The surface this binder covered is a largely helical patch of aromatic and aliphatic side chains, interspersed with charged residues and exposed loop backbone. It belongs to a HigA family addiction module antidote protein from Aurantiacibacter aquimixticola.

Target sequence, possibly a single domain: MHPSLISHPGPWMLRTFLEPYNISVTEMAKHIGVSRQNMSALLNGRSAMSARMALSFEKAFGVKADTLLRMQVAYDLAQLKLKGEEPDVKRLECVG

Starting 64-residue minibinder: MSLEELRRELEGKSDEELVEVFRERVERWQARNPGYFFPVSESTLRNLVEAYRNYGIVDIFYDI

Predicted starting complex, target first:
């Protein structure tokens, strides 16, 4: 799968669950009990999906928290590849 | 249905076919979970198809 096709879970939540119900960033932040700034950062892809936030979305919508966390992991790895920022690390020798 | 059986069911389907599979599953999930409200819009269903195609994710909902 091409890395450019991988979505950040925040914007994915925004367009998949919030926008169809016309739920605002402010309303979502209030419901979950976080600041609007923190919610906005996540929903716009400026911050990573945390386990606490993923669990909060699971409780709110029924979407599985591990689904959201798997999306975040895939996104992070894809971004390193797209930006050419992969670490230059040699394979360790087998220790026998 | 196990996750493995679901993955096999989805293989080879067009986007239009996947949308309908996911529609049925969301509707069935809502029937079992009346206290939860989940949007069954065309855009939502296509975003679930996107998650399947891009991540191999089929177990999107709690208690499916």
């Amino acid at each position: 799968m091409h890395p450019s096709l991988i979505s950040h879970p925040g914007p994915w939540m925004l367009r998949t669950f919030l926008e169809p119900y016309n739920i605002s960033v402010t309303e979502m932040a209030k419901h979950i009990g976080v600041s609007r700034q923190n919610m906005s950062a996540l929903l716009n892809g400026r911050s990573a999906m945390s386990a606490r936030m993923a669990l909060s979305f699971e409780k709110a919508f029924g979407v599985k928290a591990d689904t959201l966390l798997r999306m975040q992991v895939a996104y992070d790895l894809a971004q390193l590849k797209l930006k050419g920022e992969e670490p230059d690390v040699k394979r360790l020798e087998c220790v026998g | 249905m196990s996750l493995e059986e679901l993955r096999r069911e989805l293989e080879g389907k067009s986007d239009e076919e996947l949308v309908e599979v996911f529609r049925e599953r969301v509707e069935r999930w809502q029937a079992r979970n009346p206290g939860y409200f989940f949007p069954v819009s065309e855009s939502t269903l296509r975003n679930l198809v996107e998650a399947y195609r891009n991540y191999g994710i089929v177990d999107i909902f709690y208690d499916i």

All structures and binding outcomes here come from computed interfaces, with no experiments behind them. Each trial was made from, and compared with, the best design so far, called the baseline.

Trial 1, Q30M with N47A, was predicted to impair binding. Binder Gln30 in helix 2 had no lasting target contact, whereas Asn47 in helix 3 hydrogen-bonded to target Trp12, Arg15 and Thr16. Alanine has no polar side chain to maintain that network, a plausible cause, although the variant could not be placed reliably.

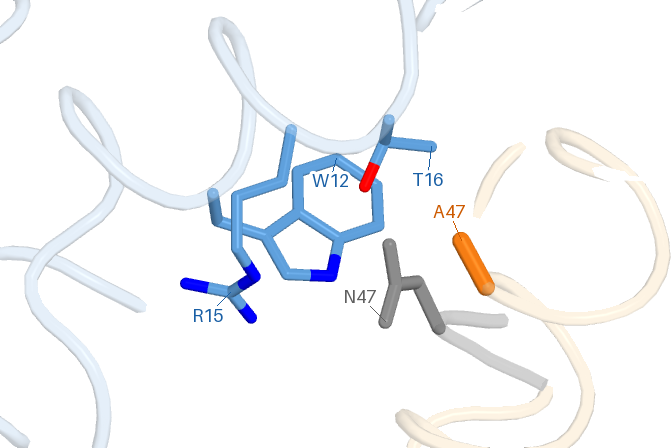
N47A beside target Trp12, Arg15 and Thr16, with the old side chain gray, the new one orange and target residues blue. Dashes in these pictures mark polar contacts in a single prediction; the text follows the consensus of the predictions, so the two can differ.

In trial 2, N54W and I60D lowered predicted affinity. Binder Asn54 in helix 3 had touched target Met1 and bonded to the Leu5 backbone, while binder loop residue Ile60 paired backbones with target Lys64. The variant's position was uncertain, but a carboxylate may be poorly suited to the hydrophobic surroundings of position 60.

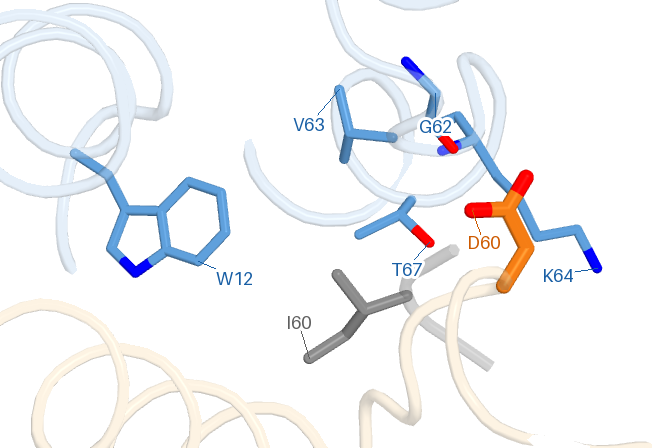
I60D, overlaid on the earlier pose, near target Trp12, Val63 and Lys64.

Trial 3 combined N47I and Y55N and was expected to give a weaker binder. Besides disturbing the Asn47 network, it removed a helix 3 ring that lay against target Ile6, Met71 and Ala74 and bonded to the Ser7 backbone. Either loss could explain why no dependable binding arrangement emerged.

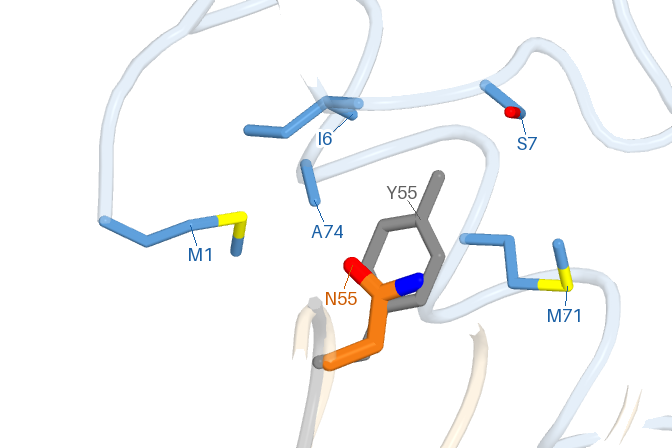
Y55N, overlaid on the earlier pose, near target Ile6, Ser7, Met71 and Ala74.

With N47Q and I60E in trial 4, predicted affinity fell. The model again could not settle where the binder sat. Glutamine keeps the amide but may overreach its partners, and glutamate puts charge in place of a hydrophobic side chain, so neither can be singled out.

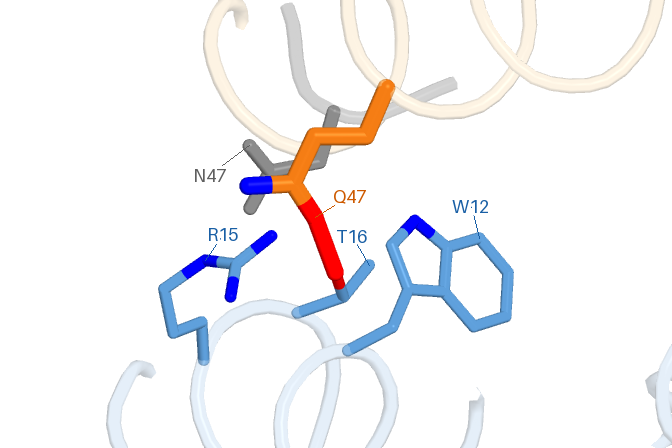
N47Q beside target Trp12, Arg15 and Thr16.

Trial 5, the loop changes F37P and Y62F, left predicted affinity about level, and the starting design remained the baseline. Binder position 37 gave up target Tyr21, but neighboring Phe38 gained packing there, perhaps compensating. Binder Phe62 kept the backbone bond to target Gly62, which requires no hydroxyl.

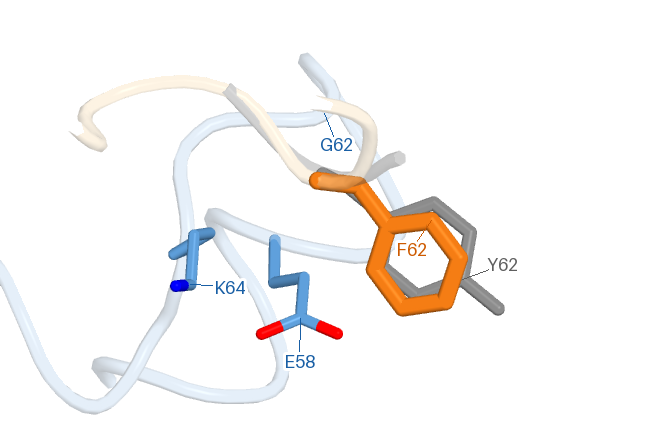
Y62F beside target Glu58, Gly62 and Lys64.

Trial 6, F38A with S41K, was predicted to improve binding and became the baseline. In this binder loop, Ser41 had only grazed target Pro20, while Lys41 lay against Pro20 and Tyr21 and made a backbone hydrogen bond to the latter. Binder position 38 shifted its packing from target Phe17 to Tyr21. Lysine's long hydrocarbon stem may suit those rings, though the smaller alanine could also have let the loop settle.

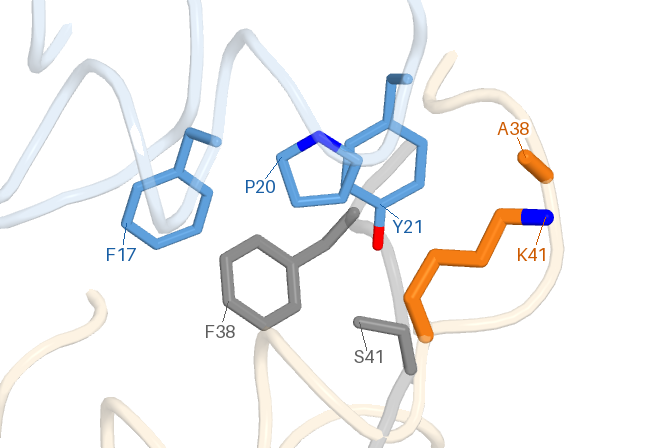
S41K and F38A near target Phe17, Pro20 and Tyr21.

K41F and D59E, in trial 7, were expected to weaken binding. Binder Phe41 kept the lysine's contacts. Binder loop residue Asp59 had formed salt bridges with target Lys64 and Arg70, whereas Glu59 bridged only to Arg70 and approached target Asp66, suggesting a poorer charge match.

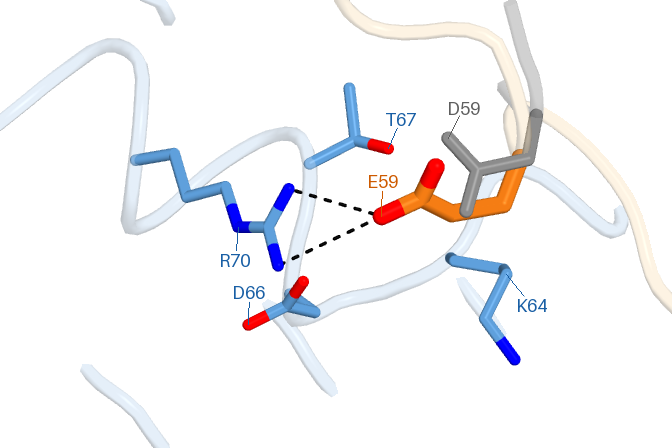
D59E among target Lys64, Asp66, Thr67 and Arg70.

Trial 8 introduced I60F and I64L, and predicted affinity rose, so both were kept. Like isoleucine, binder Phe60 contacted target Trp12 and paired backbones with Lys64, though it no longer met Val63. Binder position 64, at the chain's end, made no persistent contact either way. A better aromatic fit against Trp12 is plausible, but was not tested alone.

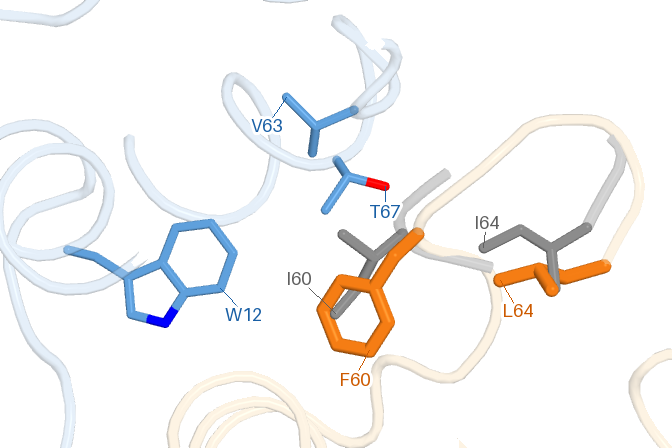
I60F and I64L, with target Trp12, Val63 and Thr67.

F60R alone, in trial 9, was predicted to impair binding severely. The binder lost this position's packing against target Trp12 and its backbone bond to Lys64, and the arginine sat close to that positively charged lysine. Lost hydrophobic contact and repulsion probably both contributed.

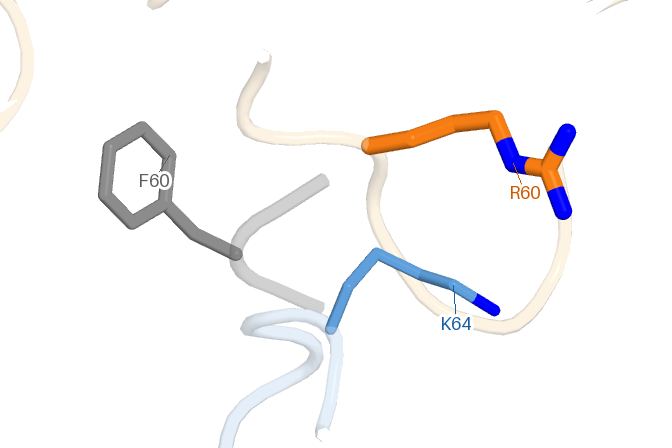
F60R near target Lys64, with the old binder overlaid on the new pose.

Trial 10, N54M, was expected to yield a stronger binder and was carried forward. Binder Met54 gave up the hydrogen bond to the target Leu5 backbone while still resting against that residue. Nonpolar contact seems more useful here, perhaps because an amide must shed water before it can bond.

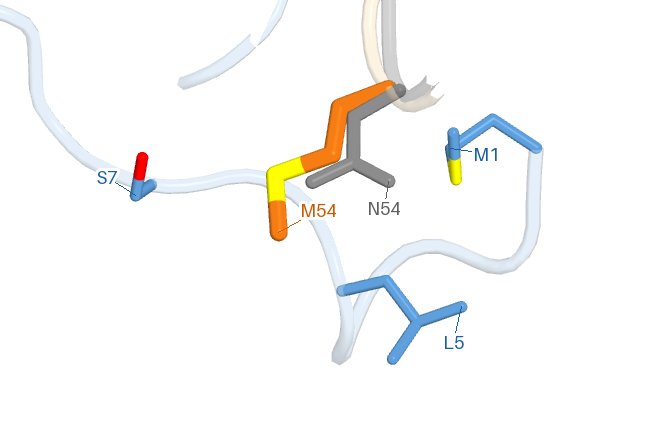
N54M beside target Met1, Leu5 and Ser7.

In trial 11, M54L and Y62I raised predicted affinity, and both joined the baseline. Binder Leu54 reached target Met1 as well as Leu5. Binder Ile62 lost tyrosine's hydrogen bond to target Glu58, kept the packing against Glu58 and Lys64, and added packing and backbone pairing with Gly62. Either site could account for the gain.

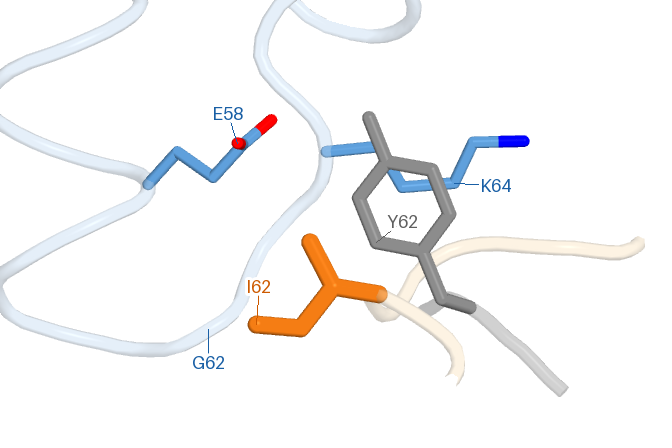
Y62I beside target Glu58, Gly62 and Lys64.

Trial 12 tested D59E by itself, and predicted affinity fell. Both acids formed a salt bridge with target Lys64, so the local contacts do not explain the result. Farther away, binder Pro39 lost its backbone bond to target Tyr21.

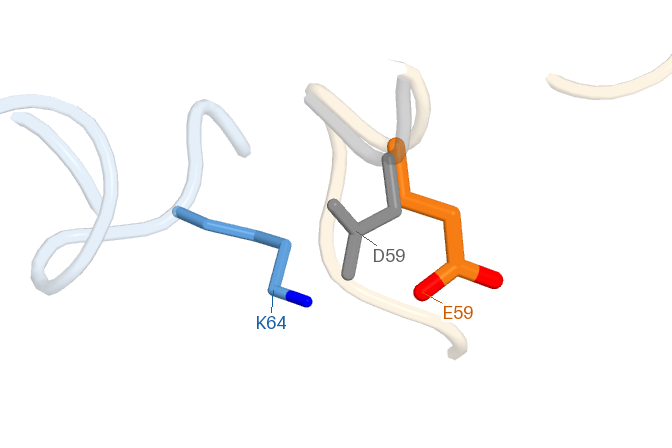
D59E beside target Lys64.

Trial 13 paired A38L with D59Q and was predicted to impair binding. Binder position 38 only brushed target Tyr21 before and after. Neutral Gln59 could not keep the salt bridge to target Lys64, making it the likelier cause.

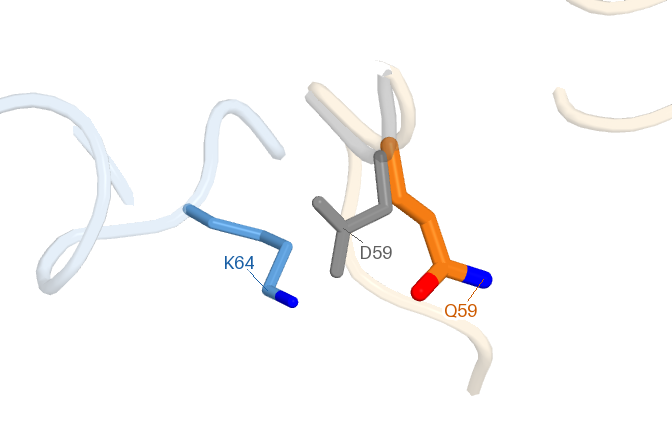
D59Q beside target Lys64.

With V40T and F60H, the trial 14 design was expected to be a weaker binder. Binder loop residue Thr40 gained a backbone bond to target Tyr21, which valine had hardly reached. Binder His60 kept its backbone pairing but lost target Trp12, suggesting that a smaller, more polar ring substitutes poorly for phenylalanine.

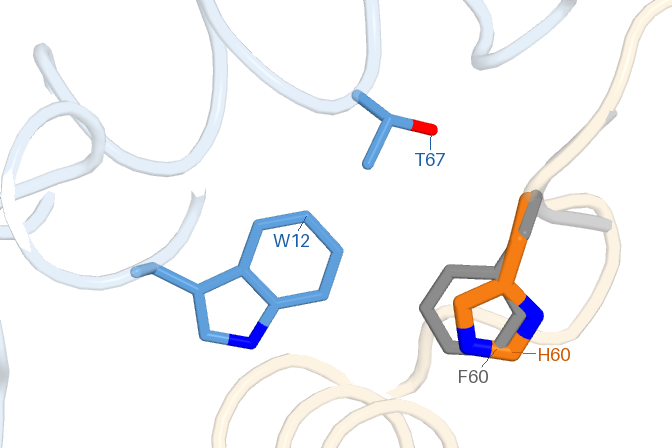
F60H near target Trp12 and Thr67.

Trial 15 brought F37H and A51V, and predicted affinity fell sharply. Binder Phe37 had covered target Phe17 and Tyr21, whereas His37 held no stable contact, and adjacent Tyr36 lost its packing too. In helix 3, binder Val51 kept alanine's contact with target Trp12 and added Met71. The loosened loop may be responsible, though crowding by valine cannot be excluded.

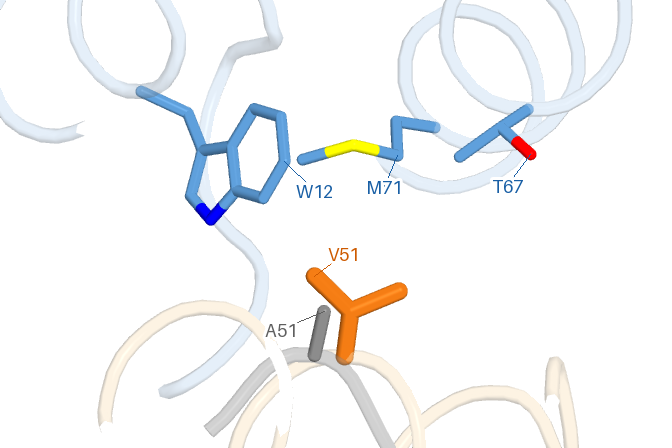
A51V among target Trp12, Thr67 and Met71.

In trial 16, K41R and F61Y were predicted to weaken binding greatly. Binder Arg41 kept lysine's contacts and added a bond to the target Pro20 backbone. Binder loop residue 61 stayed against target Phe17 but exchanged Val63 for Gly62, and binder Pro39 and Asn47 lost backbone bonds. Accommodating a hydroxyl in a nonpolar site may have been costly, but the changes were not separated.

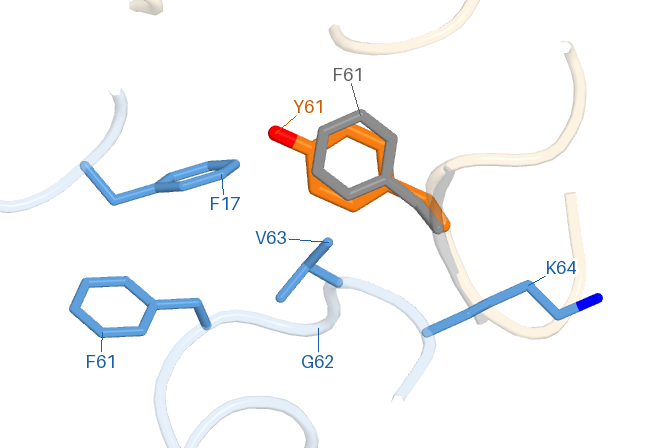
Binder F61Y near target Phe17, Phe61, Gly62 and Val63.

The best design overall came from trial 11 and carried F38A, S41K, N54L, I60F, Y62I and I64L. Its interface was modelled with confidence, and it was predicted to bind far better than the starting design.

Final sequence: MSLEELRRELEGKSDEELVEVFRERVERWQARNPGYFAPVKESTLRNLVEAYRLYGIVDFFIDL

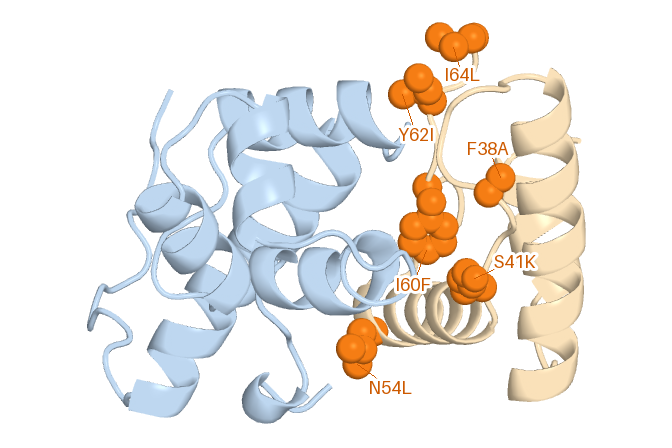
The final complex, with the target pale blue, the binder pale orange and side chains that differ from the start as orange spheres.

For this target, the predictions favored hydrophobic coverage supported by well-placed polar contacts. On binder helix 3, that meant leucine at 54 against target Met1 and Leu5, with binder Leu48 and Ala51 over target Trp12. The best design also retained Tyr55 against target Ile6, Met71 and Ala74, and used Thr44, Asn47 and Glu50 as polar partners for the target's Arg15 and Thr16 region.

In the binder loops, the favored combination placed Phe37 and Lys41 around target Tyr21, Asp59 opposite target Lys64, phenylalanines at 60 and 61 against target Trp12 and Phe17 respectively, and Ile62 along the target Gly62 backbone. The predictions argued most directly against arginine at binder position 60 and lengthening Asp59 to glutamate. Paired changes also suggested avoiding other polar residues at 60, more polar rings at 37 and 61, and replacements for Asn47 or Tyr55.